Single changes to an antibody Fv against a bacterial DUF433 protein

The target is a bacterial DUF433 domain-containing protein: MKPKEIDYLHITVDKNICGGRPIIKGTRTSVANIAGYYLMGLTPEEIQRELPHLNLSQVFDALAFYLDHRETIDREIEQDREEVVSIEFPAGKY

The starting binder is an antibody Fv: VH: QVQLVQSGAEVKKPGASVKVSCKAFGYTVTEYDIHWVRQAPGQGLEWVGWINPDDGDTNYAQKFQGRVTMTRDTSISTAYMELSRLRSDDTAVYYCARESLYSPLFGIWGQGTMVTVSS VL: DIQMTQSPSSVSASVGDRVTIACRASESSNEPLNWYQQRPGKAPQLLIYAYNKLASGVPSRFSGSGSGTDFTLTINSLQPEDFATYYCQQLGLYSATFGGGTKLEIK

In the starting complex, heavy-chain CDR-H2 meets target Lys15 and Asn16, while CDR-H3 reaches target Cys18, Arg21, Arg28, Asn33 and the helical residues Asp80, Glu83 and Val84. The light chain covers target Gly26 to Arg28, Tyr37, Glu50, Pro52 and His53. Numbering is sequential along each chain. All structures and outcomes here are computed predictions, untested by measurement.

The first design has arginine in place of heavy-chain Tyr102, which rests against target Asp80 and Val84 and hydrogen-bonds through its backbone to target Asn33. Predicted binding is weaker. No reliable complex emerges, but the nearby acids apparently cannot make a positive charge worth losing the ring.

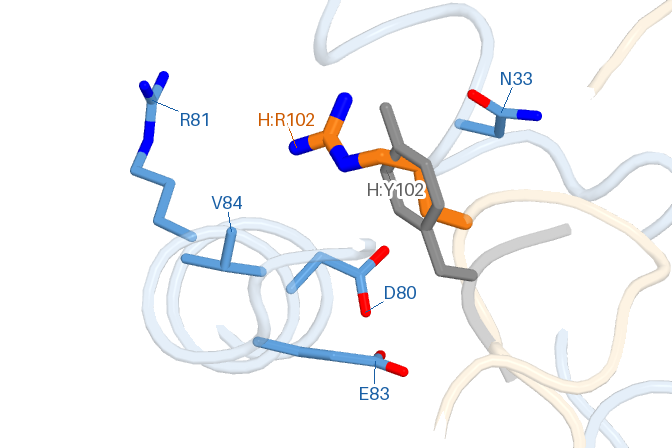
Arginine (orange) in place of heavy-chain Tyr102 (gray), with target residues including Asn33, Asp80 and Val84 in blue. Here and below, any dashes link polar atoms that lie close in one sampled model; the discussion ignores those that don't recur across predictions.

Arginine in place of heavy-chain Ser100 alters a hydrogen-bond partner of target Glu83. The change is expected to hurt. Its contacts are uncertain, though arginine may be too long for the space serine occupies.

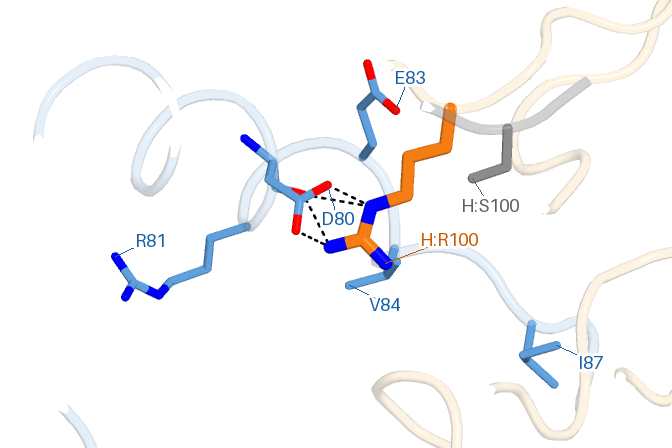
Arginine in place of heavy-chain Ser100, near target Asp80, Glu83 and Val84.

In CDR-L1, lysine goes in place of light-chain Glu31, which lies against target Thr27 and Arg28 and hydrogen-bonds to the latter's backbone. This is a poorer predicted binder, with no dependable placement. Lysine cannot accept a hydrogen bond and may be repelled by the arginine.

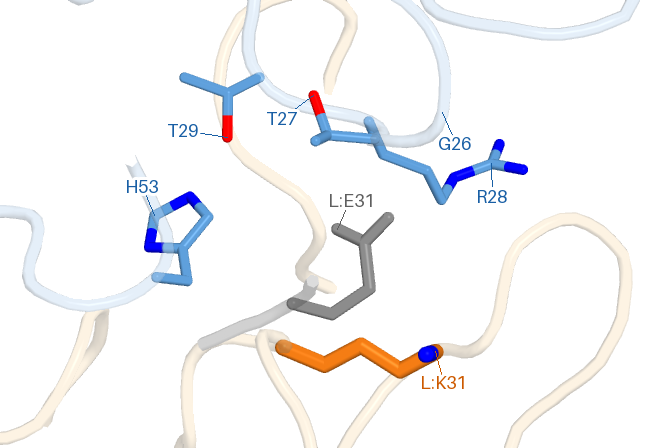
Lysine in place of light-chain Glu31, beside target Thr27 and Arg28.

Isoleucine in place of heavy-chain Tyr102 swaps the ring on target Asp80 and Val84 for a branched hydrocarbon. The design is inferior by the score. Its geometry is unresolved, but hydrophobicity alone seems insufficient here.

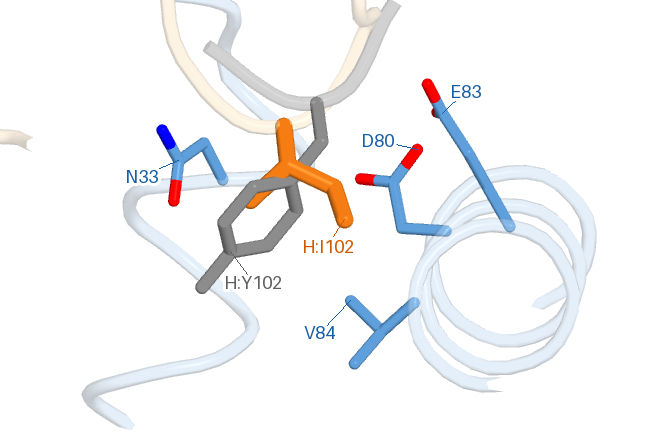
Isoleucine in place of heavy-chain Tyr102, with target Asn33, Asp80 and Val84.

Arginine in place of heavy-chain Tyr32 changes a CDR-H1 residue that only grazes target Glu83. Predicted binding is about the same, and the starting design remains the current lead. The arginine forms a salt bridge with that glutamate, perhaps gaining only enough to pay for stripping water from both charges.

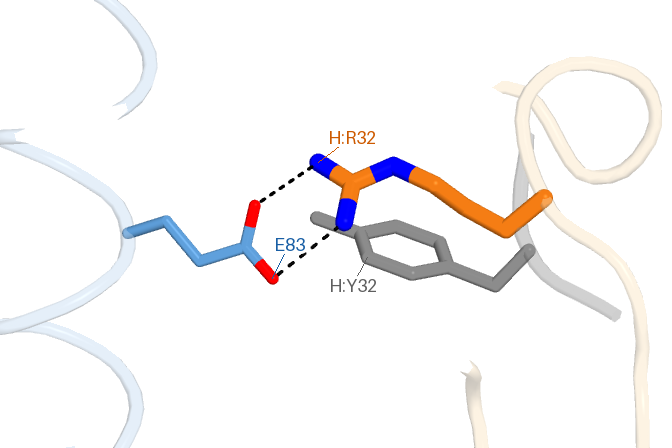
Arginine in place of heavy-chain Tyr32, beside target Glu83.

The next design puts tyrosine in place of heavy-chain Pro104, which leans on target Arg28. It comes out about level with the current lead and is not kept. The tyrosine touches and hydrogen-bonds to target Asn33, heavy-chain Ile108 reaches target Ile87, and light-chain Ala55 and Ser56 reach target Glu88. Losing proline's rigidity and packing may offset these additions.

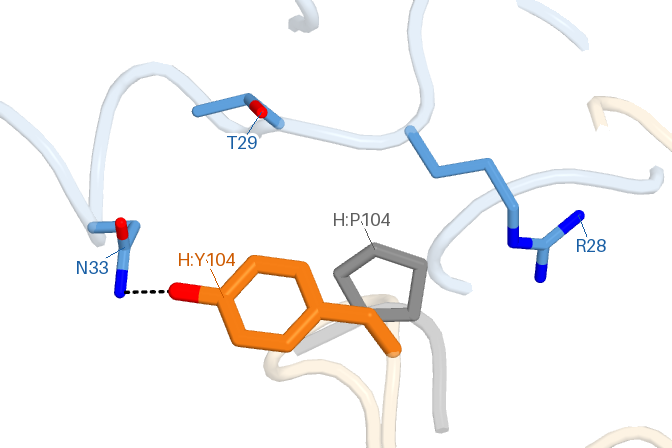
Tyrosine in place of heavy-chain Pro104, with target Arg28, Thr29 and Asn33.

Alanine in place of heavy-chain Arg98 shortens a side chain in marginal contact with target Glu83. This is expected to hurt. The complex cannot be modelled with confidence; the arginine may support CDR-H3 or complement the acidic helix.

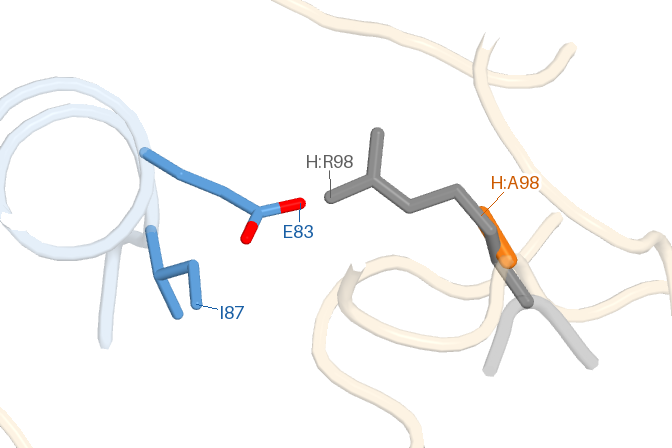
Alanine in place of heavy-chain Arg98, near target Glu83 and Ile87.

Glutamine goes in place of heavy-chain Leu101, which sits against target Cys18 and Arg21 and hydrogen-bonds through its backbone to target Glu83. Predicted binding is stronger, and this design becomes the current lead. Glutamine keeps those contacts and adds side-chain and backbone hydrogen bonds to target Arg21. Its amide probably suits this polar neighbor better than a hydrocarbon does.

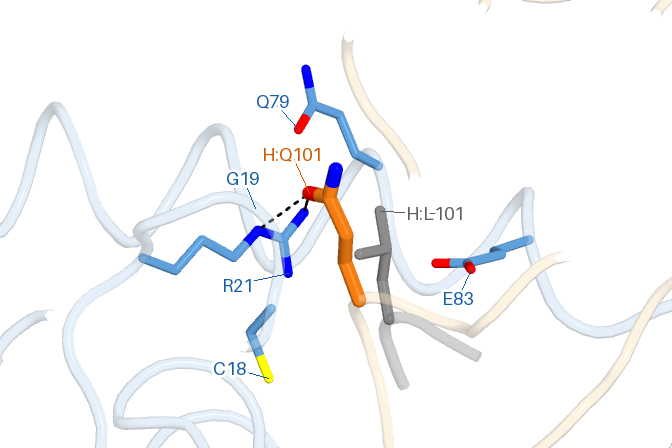
Glutamine in place of heavy-chain Leu101, with target Cys18, Arg21 and Glu83.

Glutamate in place of heavy-chain Asp57 lengthens a CDR-H2 side chain that hydrogen-bonds to target Asn16. The result is a far poorer predicted binder, without a trustworthy structure. Since the charge is unchanged, reach and geometry probably matter.

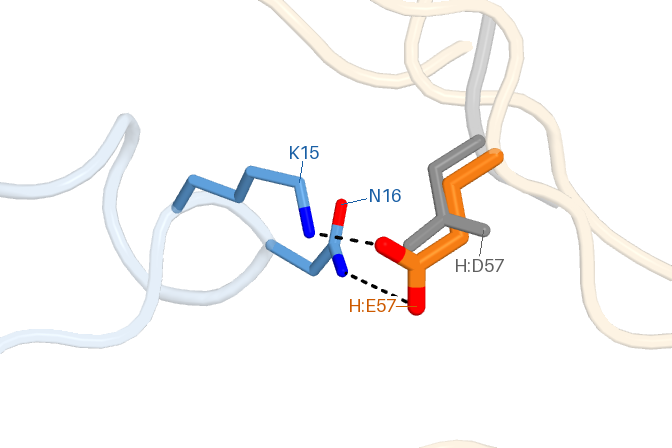
Glutamate in place of heavy-chain Asp57, beside target Lys15 and Asn16.

In CDR-L2, tyrosine goes in place of light-chain Lys53, which lies along target Tyr37 and forms a salt bridge with target Glu50. Predicted binding is much weaker. New contacts cannot be assigned, but losing the charge pair is a plausible cause.

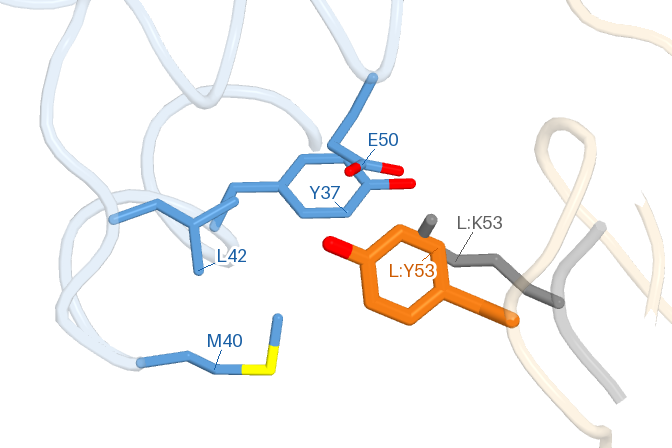
Tyrosine in place of light-chain Lys53, near target Tyr37 and Glu50.

Phenylalanine in place of heavy-chain Gly107 adds a ring at a CDR-H3 position with no consistent target contact. The design is inferior by the score, and its placement is uncertain. Contacts do not explain this; the loop may need glycine's small size or flexibility.

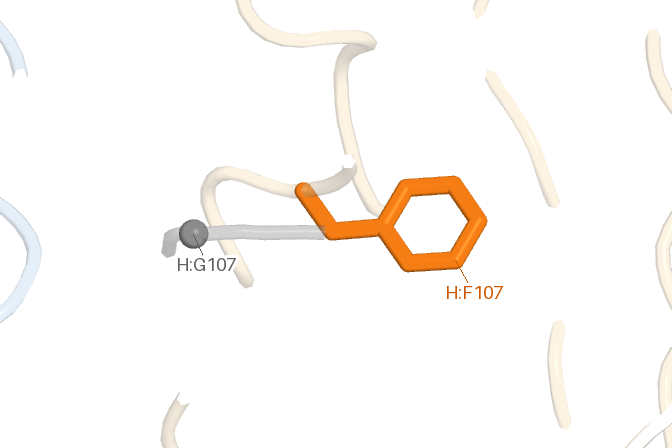
Phenylalanine in place of heavy-chain Gly107, with no target residue close enough to draw.

Arginine in place of light-chain Pro32 changes a residue that rests on target His53. This is expected to hurt greatly. No clear binding mode emerges, and a long, charged side chain may crowd the histidine or unsettle CDR-L1.

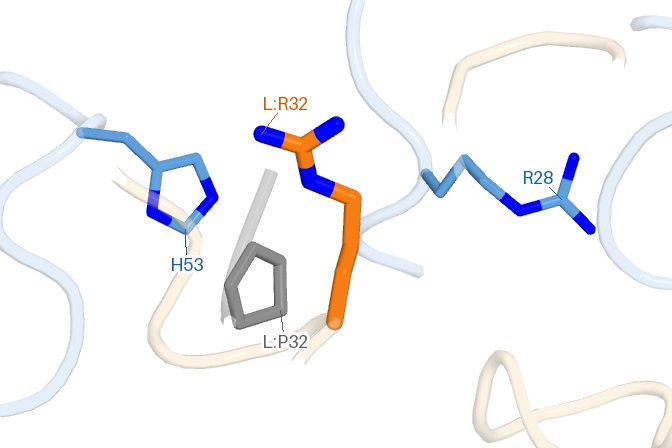
Arginine in place of light-chain Pro32, with target Arg28 and His53.

Phenylalanine in place of light-chain Tyr51 removes the hydroxyl from a residue that touches target Pro52 and hydrogen-bonds to target His53. Predicted binding is far weaker. Although the structure is uncertain, so small a change suggests that the hydrogen bond is important.

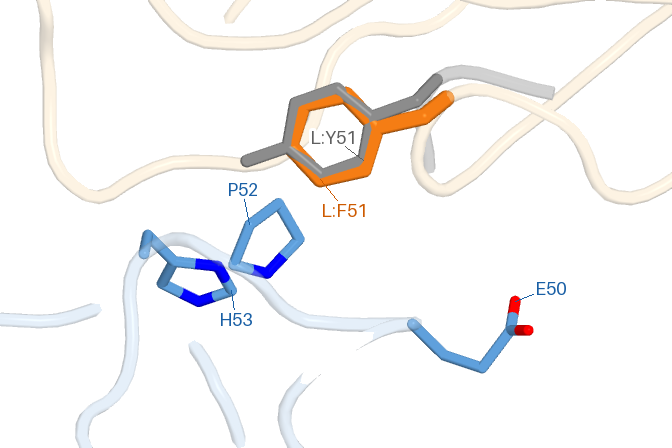
Phenylalanine in place of light-chain Tyr51, near target Glu50, Pro52 and His53.

Threonine goes in place of heavy-chain Tyr102, which in the current lead contacts target Asp80 and Val84 while its backbone hydrogen-bonds to target Asn33 and Glu83. The design is far inferior by the score. It has no reliable fit, and threonine is probably too short to cover the same surface.

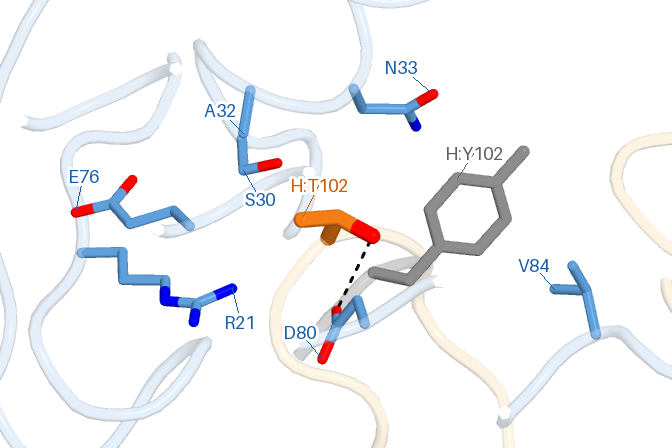
Threonine in place of heavy-chain Tyr102, with target Asn33, Asp80 and Val84.

Glycine in place of heavy-chain Tyr102 removes the side chain on target Asp80 and Val84 altogether. This is a much poorer predicted binder, again with unresolved contacts. With arginine, isoleucine and threonine, it suggests that the ring's packing matters, perhaps also by positioning the backbone for hydrogen bonding.

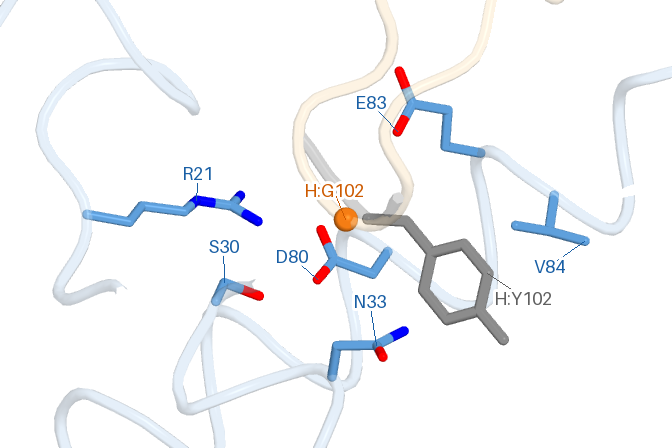
Glycine in place of heavy-chain Tyr102, with target Asn33, Asp80, Glu83 and Val84.

Asparagine in place of heavy-chain Asp33 neutralizes a CDR-H1 residue that just brushes target Asn16. The change is expected to help and joins heavy-chain Gln101 in the current lead. Asparagine hydrogen-bonds to the backbone of target Asn16, probably because its amide can donate a hydrogen where aspartate cannot. Elsewhere, light-chain Leu47 gains contact with target Phe89, and light-chain Pro59 with target Tyr94.

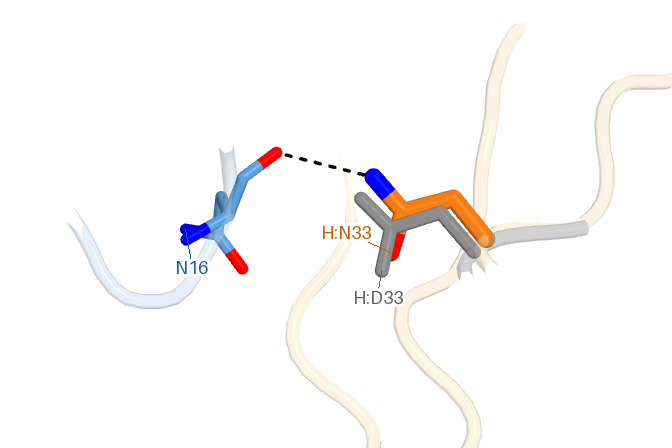
Asparagine in place of heavy-chain Asp33, beside target Asn16.

Methionine goes in place of heavy-chain Tyr32, which now rests against target Glu83. Predicted binding is weaker. The binder shifts and methionine meets target Cys18, while heavy-chain Gln101 loses its contact with that cysteine and light-chain Leu47 and Val58 lose target Phe89. Staying on target Glu83, as both tyrosine and arginine do, may steady the orientation.

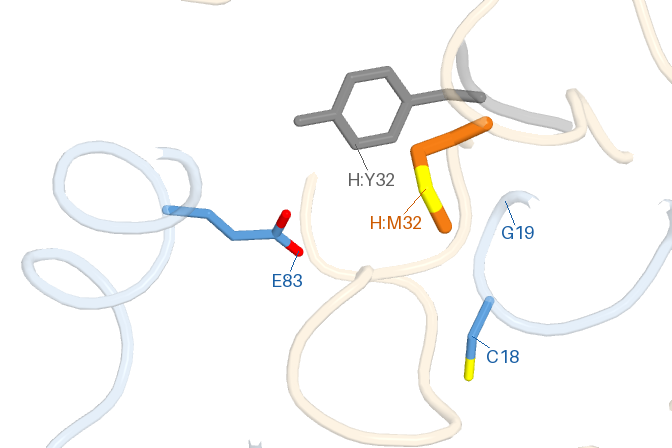
Methionine in place of heavy-chain Tyr32, with target Cys18, Gly19 and Glu83.

Phenylalanine in place of heavy-chain Val29 enlarges a CDR-H1 residue with no lasting target contact. The design is a better predicted binder and becomes the current lead. Phenylalanine makes no steady contact either, while light-chain Pro59 loses target Tyr94 and light-chain Tyr94 loses target Ile17. The contacts leave the gain unexplained, though the ring may brace the loop from within.

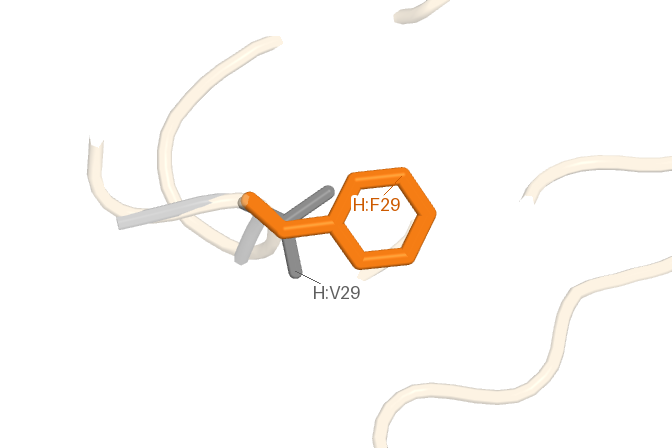
Phenylalanine in place of heavy-chain Val29, with no target residue near enough to show.

The best design overall carries heavy-chain Phe29, Asn33 and Gln101. Its predicted binding is far stronger than the starting design's, and its interface is modelled with moderate confidence.

Its sequence is: VH: QVQLVQSGAEVKKPGASVKVSCKAFGYTFTEYNIHWVRQAPGQGLEWVGWINPDDGDTNYAQKFQGRVTMTRDTSISTAYMELSRLRSDDTAVYYCARESQYSPLFGIWGQGTMVTVSS VL: DIQMTQSPSSVSASVGDRVTIACRASESSNEPLNWYQQRPGKAPQLLIYAYNKLASGVPSRFSGSGSGTDFTLTINSLQPEDFATYYCQQLGLYSATFGGGTKLEIK

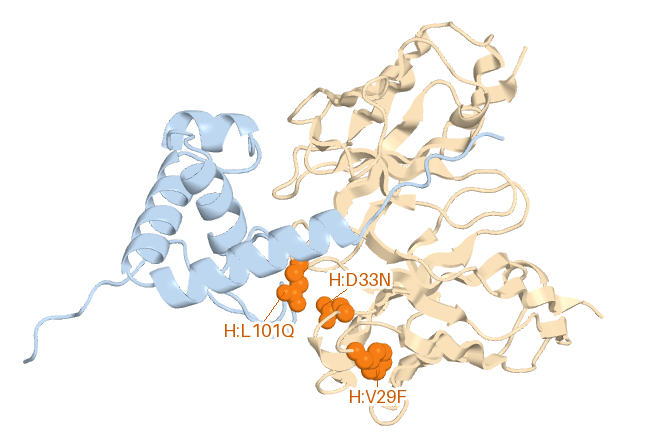
The final complex, with the target pale blue, the binder pale orange and the changed side chains as orange spheres.

Against this target, the predictions favor closely fitted polar contacts around an aromatic residue in CDR-H3. On the heavy chain, that means tyrosine at 102 against target Asp80 and Val84, an amide at 101 for target Arg21, and Tyr32, Arg98 and a small Ser100 around target Glu83. Target Lys15 and Asn16 are best served by an amide at heavy-chain 33 and a short acid at heavy-chain 57. Away from the target, heavy-chain Phe29 and Gly107 are preferred.

On the light chain, the predictions favor acidic Glu31 at target Arg28, compact Pro32 and hydroxyl-bearing Tyr51 at target His53, and basic Lys53 opposite target Glu50. They argue against losing the ring at heavy-chain 102, lengthening short hydrogen-bonding side chains, and removing or reversing complementary charges. Added contacts alone do not ensure stronger predicted binding.